This talk is about a binder for the Cro/Cl family transcriptional regulator from Apilactobacillus.

Target sequence: MKSISDNKLRISLKAARVNANMTQSEAAKKLTDITEVYITKDRIRYFEKSPQNVPDVFGKELAKMYKIPRDCIFFGTLSTKSCHRFRKRD

Starting binder, our first template: NPPTEGLSPAEFARQQRITREAVEAAAREVGASDDDESDAERIARLQAAIRYVARNGYDLRLSLYFLRIQFVFPPDEFEAIVRRALASAQ

The predicted pose of the binder on its target:
Amino acid sequence: MKSISDNKLRISLKAARVNANMTQSEAAKKLTDITEVYITKDRIRYFEKSPQNVPDVFGKELAKMYKIPRDCIFFGTLSTKSCHRFRKRD
Amino acid sequence: NPPTEGLSPAEFARQQRITREAVEAAAREVGASDDDESDAERIARLQAAIRYVARNGYDLRLSLYFLRIQFVFPPDEFEAIVRRALASAQ
Repeated sequence: MKSISDNKLRISLKAARVNANMTQSEAAKKLTDITEVYITKDRIRYFEKSPQNVPDVFGKELAKMYKIPRDCIFFGTLSTKSCHRFRKRD
Repeated sequence: NPPTEGLSPAEFARQQRITREAVEAAAREVGASDDDESDAERIARLQAAIRYVARNGYDLRLSLYFLRIQFVFPPDEFEAIVRRALASAQ
């Protein structure tokens, strides 16, 4: 893990999932099992498009599931403008 | 106020089971892709889930709220999807 003196590197929530070799359905099933709250792949998709709306509890568990420190995942607002670092193409 | 206001834990859990049942039935009816599902495919699955809830006589208002949490569309778009699904329900 890089120290605080380096610029913090963050990846998208989708990249974290893909790097963990999990589909959206697999992540949804695992998160459901961990939290006992029914989560669909559609909700995983929504969290990946709008990471600012991920409840803190789910964000913590997703980071653990994907085996990456939580502060290495971007949970901020994604912009539709070109200045967004993790924007998917419109 | 949200229709979940005042639900007991047991009532909440029951609605989660109904939602899972509806989503799974929808996937059997219209199919489901994983990571590459288009908006049109998501709409078809949501419509099938809505028809399932209506067909089985579940509490529609409450069940639609739970489905909205999972499929997350803008409110006006969600309402249009609901209207179409209910118009086609048997």

Every structure here is a computer model, and every verdict on binding is likewise computed from the modelled interface, not measured at a bench.

## Candidate 1: Ala10Glu

We begin on the binder's helix 1, with the replacement Ala10Glu. Predicted affinity is essentially unchanged, so the template stays as it is. Neither the small alanine nor the longer, negatively charged glutamate makes a lasting contact with the target. The likely reading is that this position lies too far from the interface for its side chain to matter much.

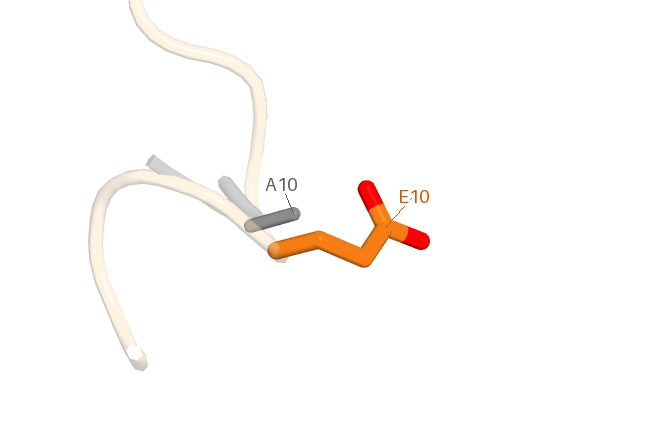
Close-up of Ala10Glu, with the old side chain gray and the new one orange; no target residue, which would be blue, is close enough to be drawn. The close-ups each come from a single predicted structure, whose polar contacts are dashed; a bond that most other predictions lack is treated as absent in the text.

## Candidate 2: Ala85Gly

Now to helix 4, and the replacement Ala85Gly. This one is also predicted to bind about as tightly as the template, which we keep. Alanine has no steady contact with the target here, and glycine has none either. Glycine can loosen a helix, but any such effect doesn't show in the prediction.

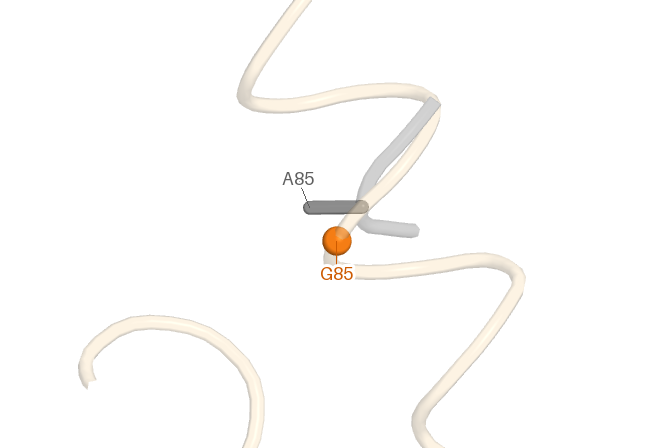
Close-up of Ala85Gly, with no target residue close enough to be drawn.

## Candidate 3: Arg20Ser

Back on helix 1, the replacement is Arg20Ser. It is predicted to bind more weakly, and the template stands. The binder's arginine lies against the target's Tyr38, and serine still touches that ring. But serine is short and uncharged, so it probably replaces only part of what arginine offers. Elsewhere, the binder's Asp35 loses its salt bridge with target Arg17, and both Asp34 and Asp35 lose side-chain hydrogen bonds to the backbone of target Gln24.

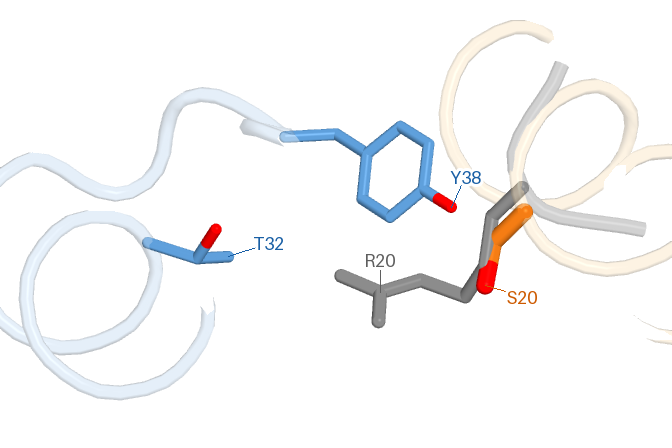
Close-up of Arg20Ser, with target residues Thr32 and Tyr38.

## Candidate 4: Arg20Asp

Same position, different chemistry: Arg20Asp. Predicted affinity is much lower, and the template is unchanged. Arginine's contact with target Tyr38 is gone from the readable contacts, because the model can't place the aspartate with any certainty. The replacement turns a long positive side chain into a short negative one. Losing both reach and positive charge is a plausible reason for the drop, though the uncertain placement limits what we can say.

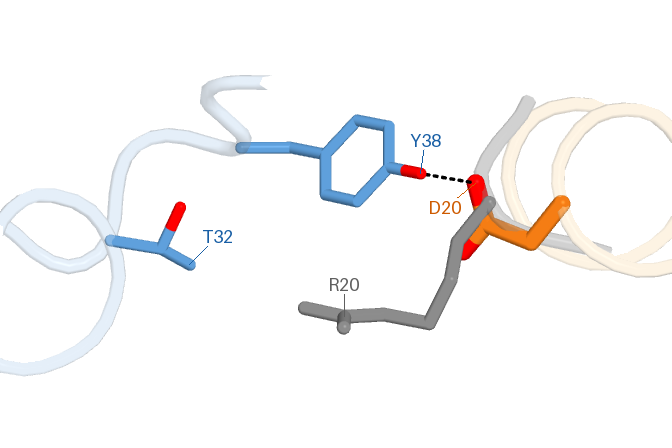
Close-up of Arg20Asp, with target residues Thr32 and Tyr38.

## Candidate 5: Asp35Tyr

We move to the loop between helices 1 and 2 for Asp35Tyr. The replacement is expected to reduce affinity, so we go on with the same template. Aspartate forms a salt bridge with target Arg17, and its side chain hydrogen-bonds to the backbone of target Gln24. Tyrosine makes no lasting contact at all. Neighboring Asp34 also loses hydrogen bonds to target Thr23, Gln24 and Ser25. Tyrosine has no negative charge to offer Arg17, which probably accounts for part of the loss.

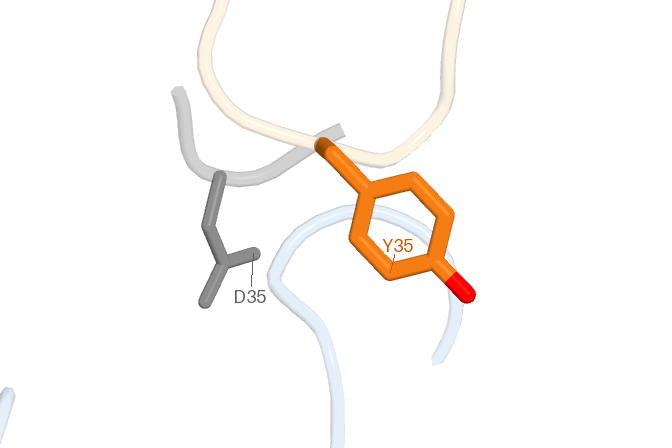
Close-up of Asp35Tyr, with the earlier binder laid onto the new pose and no target residue close enough to be drawn.

## Candidate 6: Val72Trp

In the loop after helix 3, the replacement is Val72Trp. Predicted affinity is lower, and the template remains. Valine rests against target Tyr46, and so does tryptophan, so the local contact survives. What disappears is at a distance: Asp34's side-chain hydrogen bonds to the backbone of target Gln24 and Ser25, and its contact with Ser25. Tryptophan's bulk may disturb how the binder sits, but the contacts don't prove it.

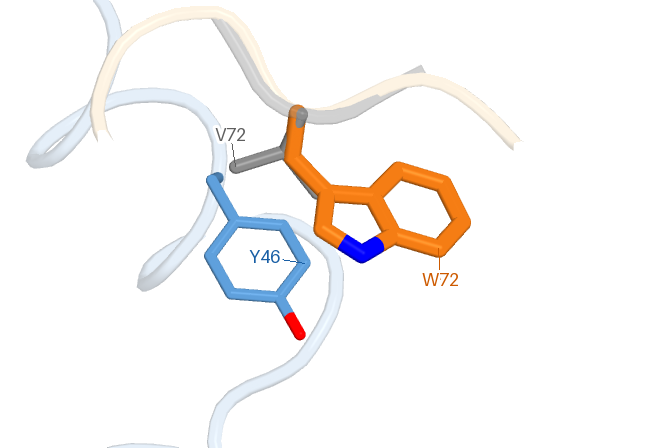
Close-up of Val72Trp, with target residue Tyr46.

## Candidate 7: Arg45Leu

On helix 2 we try Arg45Leu, in the binder. It is predicted to bind more weakly, so it isn't carried forward. The binder's Arg45 forms a salt bridge with target Asp42, while also sitting near the like-charged target Lys41. Leucine only grazes Lys41. An uncharged side chain can't form that salt bridge, and this is the likely cost. Asp34 and Asp35 also rearrange their contacts with target residues 23 to 25, with both gains and losses.

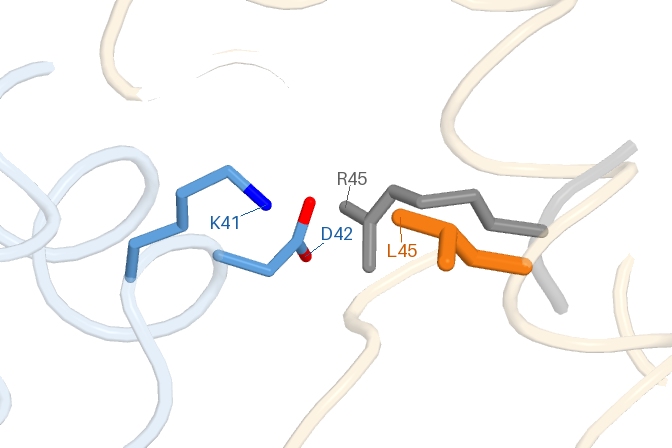
Close-up of Arg45Leu, with target residues Lys41 and Asp42.

## Candidate 8: Arg20Tyr

We return to position 20 on helix 1, now with Arg20Tyr. Predicted affinity falls a long way, and the template keeps its arginine. Tyrosine, like arginine, lies against target Tyr38, so an aromatic neighbor is not enough here. Tyrosine is large but lacks the positive charge, as serine and aspartate do too. That shared loss is a reasonable suspect, although no charged partner appears among arginine's contacts. Binder Ile69 also loses its contact with target Arg43.

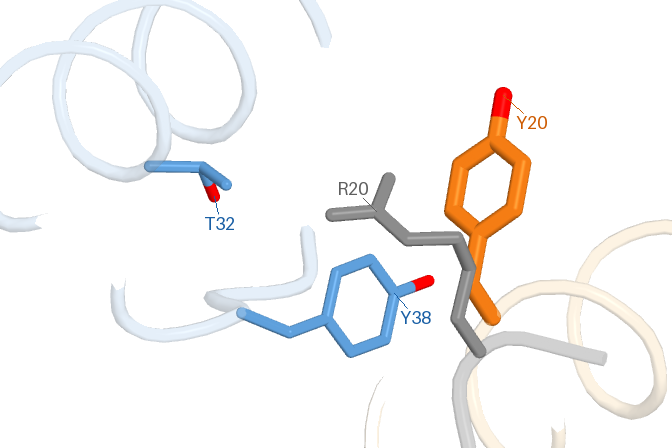
Close-up of Arg20Tyr, with target residues Thr32 and Tyr38.

## Candidate 9: Glu37Asp

In the loop leading into helix 2, the replacement is Glu37Asp. This candidate is predicted to bind more tightly, and it becomes the new template. Both side chains form a salt bridge with target Lys41, and both sit near the like-charged target Asp42. The change is in the surrounding loop: Asp34 gains backbone-to-backbone hydrogen bonds with target Gln24 and Ser25, and Asp35 now touches Thr23, while some earlier hydrogen bonds are lost. Perhaps the shorter acid keeps the useful charge and lets the loop settle differently.

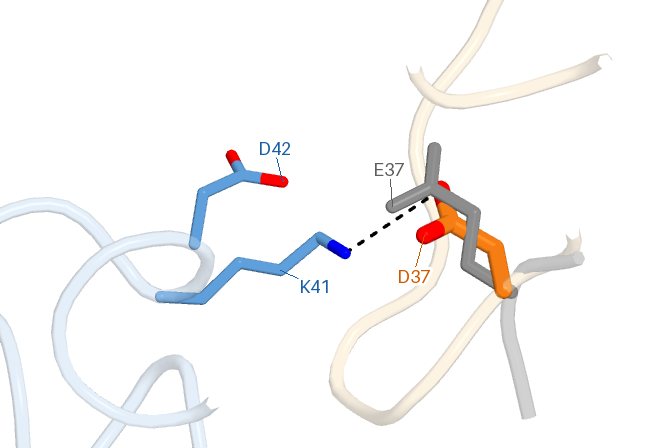
Close-up of Glu37Asp, with target residues Lys41 and Asp42.

## Candidate 10: Val23Ile

With aspartate now at 37, we go to helix 1 for Val23Ile. It is predicted to bind much more weakly, and the template holds. Valine touches target Tyr38 and Thr40, and isoleucine touches the same pair. The listed contacts therefore don't explain the result. Isoleucine is slightly larger, so crowding is possible, but that is only a guess.

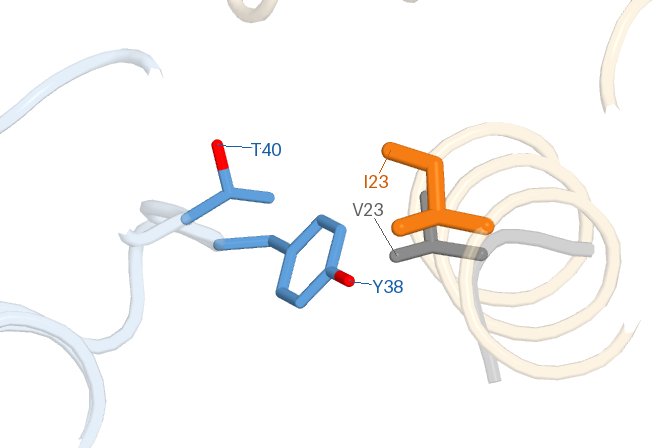
Close-up of Val23Ile, with target residues Tyr38 and Thr40.

## Candidate 11: Arg45Lys

Back to the binder's position 45 on helix 2, with Arg45Lys. The replacement is expected to reduce affinity sharply, so arginine stays. Lysine keeps the positive charge, yet the salt bridge with target Asp42 is missing from its model, just as it was with leucine. Lysine also remains near target Lys41, so the repulsion may persist without the compensating attraction. In the loop, Asp34 loses its contact with target Ser25, and Asp35 loses Thr23.

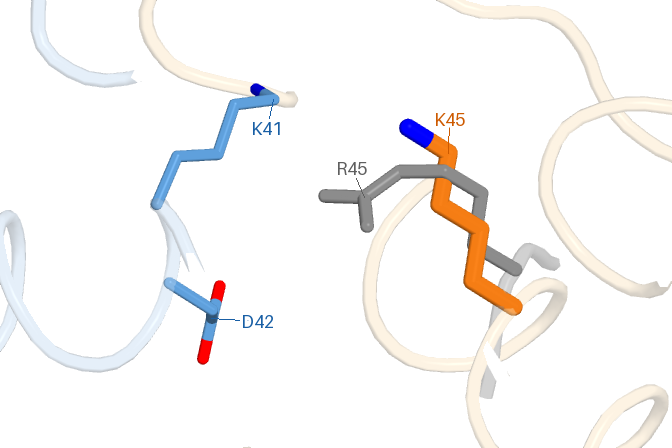
Close-up of Arg45Lys, with target residues Lys41 and Asp42.

## Candidate 12: Gln16His

On helix 1 again, the replacement is Gln16His. Predicted affinity is much lower, and glutamine is retained. Glutamine lies along target Val37 and Tyr38, and its side chain hydrogen-bonds to the backbone of Tyr38. Histidine only brushes the same residues, and the hydrogen bond is gone. Histidine is polar too, but its ring has a different shape and a shorter reach, which probably makes it a poor substitute.

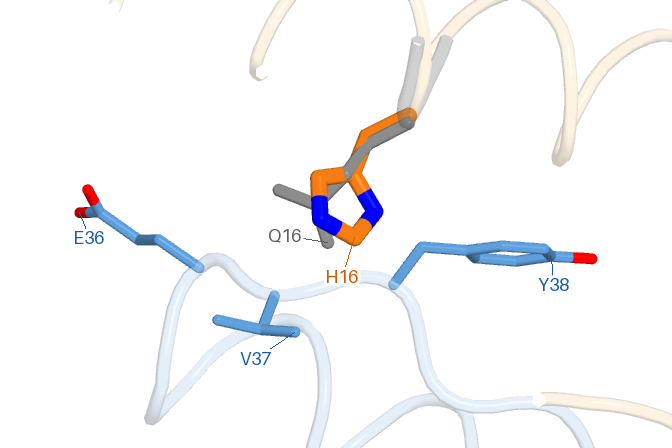
Close-up of Gln16His, with target residues Glu36, Val37 and Tyr38.

## Candidate 13: Asp34Gly

In the loop between helices 1 and 2, we replace the aspartate next to Asp35: Asp34Gly. Predicted affinity is higher, and this candidate becomes the template. Asp34 had touched target Thr23 and Ser25, with backbone hydrogen bonds to Gln24 and Ser25. Glycine instead makes a backbone hydrogen bond to target Lys41. Around it the exchange is mixed: Asp35 now touches Gln24, but Arg42 loses its salt bridge with target Asp42, and Asp36 loses one with target Arg45. The contacts alone don't explain the gain; glycine's extra freedom may help the loop fit.

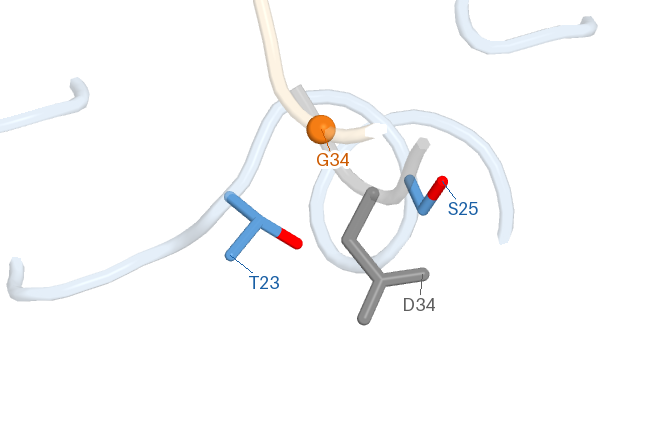
Close-up of Asp34Gly, with target residues Thr23 and Ser25.

## Candidate 14: Arg42Tyr

With glycine now at 34, we test helix 2 with Arg42Tyr. This candidate is predicted to bind far more weakly, and the template is kept. The binder's Arg42 lies against target Arg45, despite their like charges. Tyrosine's position is too uncertain in the model to read any contact. The swap would relieve repulsion, yet it doesn't help; losing a long positive side chain near the acidic target Asp42 may matter more.

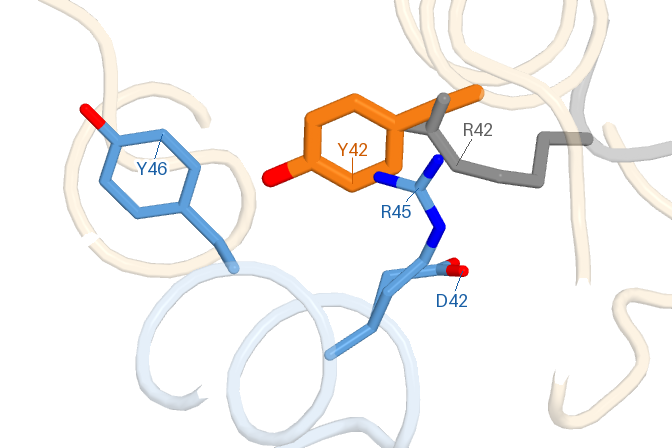
Close-up of Arg42Tyr, with target residues Asp42, Arg45 and Tyr46.

## Candidate 15: Phe71Lys

Now the loop after helix 3, with Phe71Lys. Predicted affinity drops steeply, so phenylalanine stays. The phenylalanine rests against target Asp42. On paper, lysine's positive charge might suit that acid, but the model doesn't place lysine reliably. The loss of a broad, nonpolar ring probably outweighs any benefit from the charge.

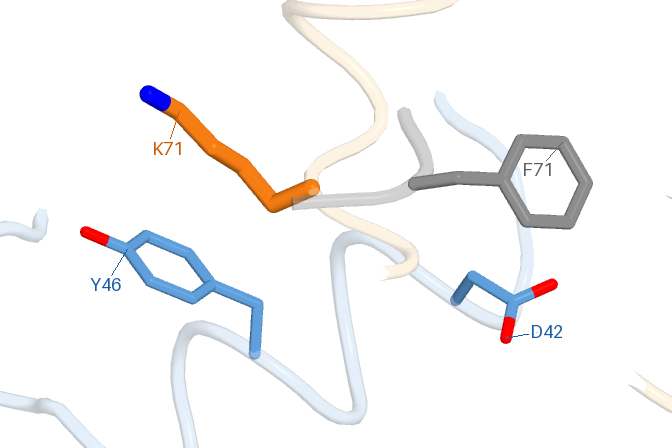
Close-up of Phe71Lys, with target residues Asp42 and Tyr46.

## Candidate 16: Asp35Ser

We revisit loop position 35 with Asp35Ser. It is expected to reduce affinity by a large margin, and the template doesn't change. Serine is small and polar, and it keeps a side-chain hydrogen bond to the backbone of target Gln24. It can't keep the salt bridge with target Arg17, and it no longer touches Thr23. As with tyrosine, the missing negative charge is the likely problem. Gly34's new backbone hydrogen bonds with Gln24 and Ser25 evidently don't make up for it in the prediction.

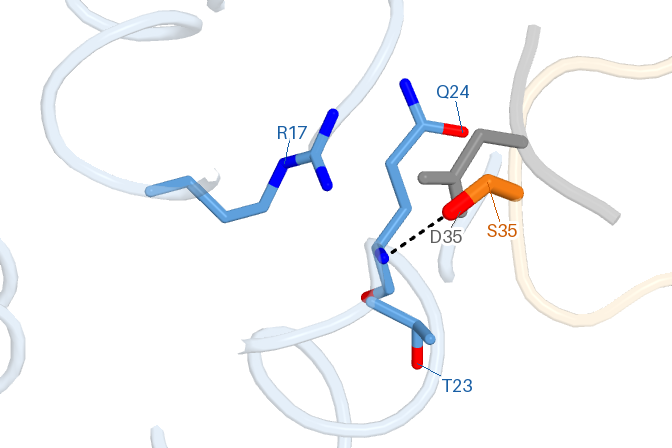
Close-up of Asp35Ser, with target residues Arg17, Thr23 and Gln24.

## Candidate 17: Thr19Trp

Helix 1 once more, with Thr19Trp. The replacement is predicted to enhance affinity, and it joins the template. Threonine and tryptophan both lie against target Tyr38, but tryptophan brings a much larger aromatic surface, a likely source of the gain. Nearby, binder Phe66 now reaches Tyr38 and Gln70 touches target Arg43. In exchange, Ile69 loses Arg43, and backbone hydrogen bonds from Ser33 to Lys41 and from Asp37 to target Arg45 disappear.

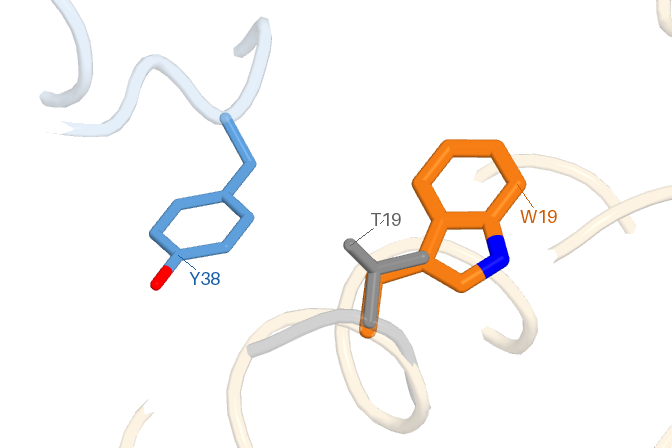
Close-up of Thr19Trp, with target residue Tyr38.

## Where the design ends up

That last candidate is the overall best. It combines Glu37Asp, Asp34Gly and Thr19Trp, and its predicted affinity is much higher than the starting binder's.

Final binder: NPPTEGLSPAEFARQQRIWREAVEAAAREVGASGDDDSDAERIARLQAAIRYVARNGYDLRLSLYFLRIQFVFPPDEFEAIVRRALASAQ

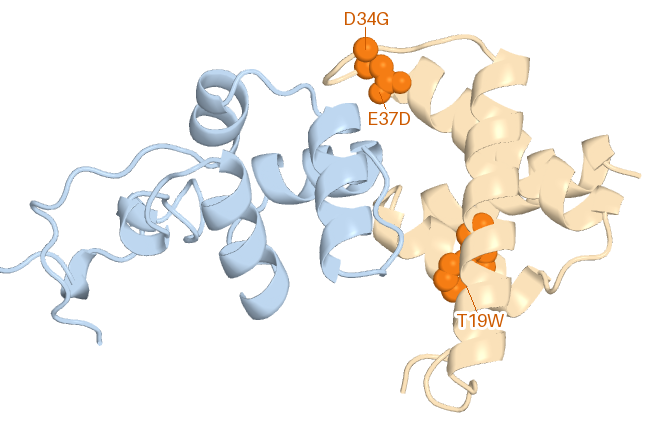
The whole final complex, with the target pale blue, the binder pale orange, and the side chains that differ from the start shown as orange spheres.

## What this target wants from a binder

The predictions favor a helix 1 that covers target Tyr38. Position 19 gains from a broad aromatic side chain, and position 16 favors glutamine, which can hydrogen-bond to the target's backbone. Position 23 favors valine; even isoleucine does poorly. Position 20 favors arginine over serine, aspartate and tyrosine, though the contacts don't fully show why.

In the loop, position 35 needs a negative charge facing target Arg17. Aspartate at 37 does better than glutamate opposite Lys41, and glycine does better than aspartate at 34, though in both cases the reason remains tentative.

On helix 2, the predictions favor arginine at 45, where it pairs with target Asp42; lysine's charge alone isn't enough. Arginine is also preferred to tyrosine at 42. After helix 3, they favor phenylalanine at 71 and a compact valine at 72.

So avoid dropping charges that have a partner, and avoid assuming that a similar or larger side chain will do the same job. Positions 10 and 85, away from the interface, offer little to gain from the replacements tried.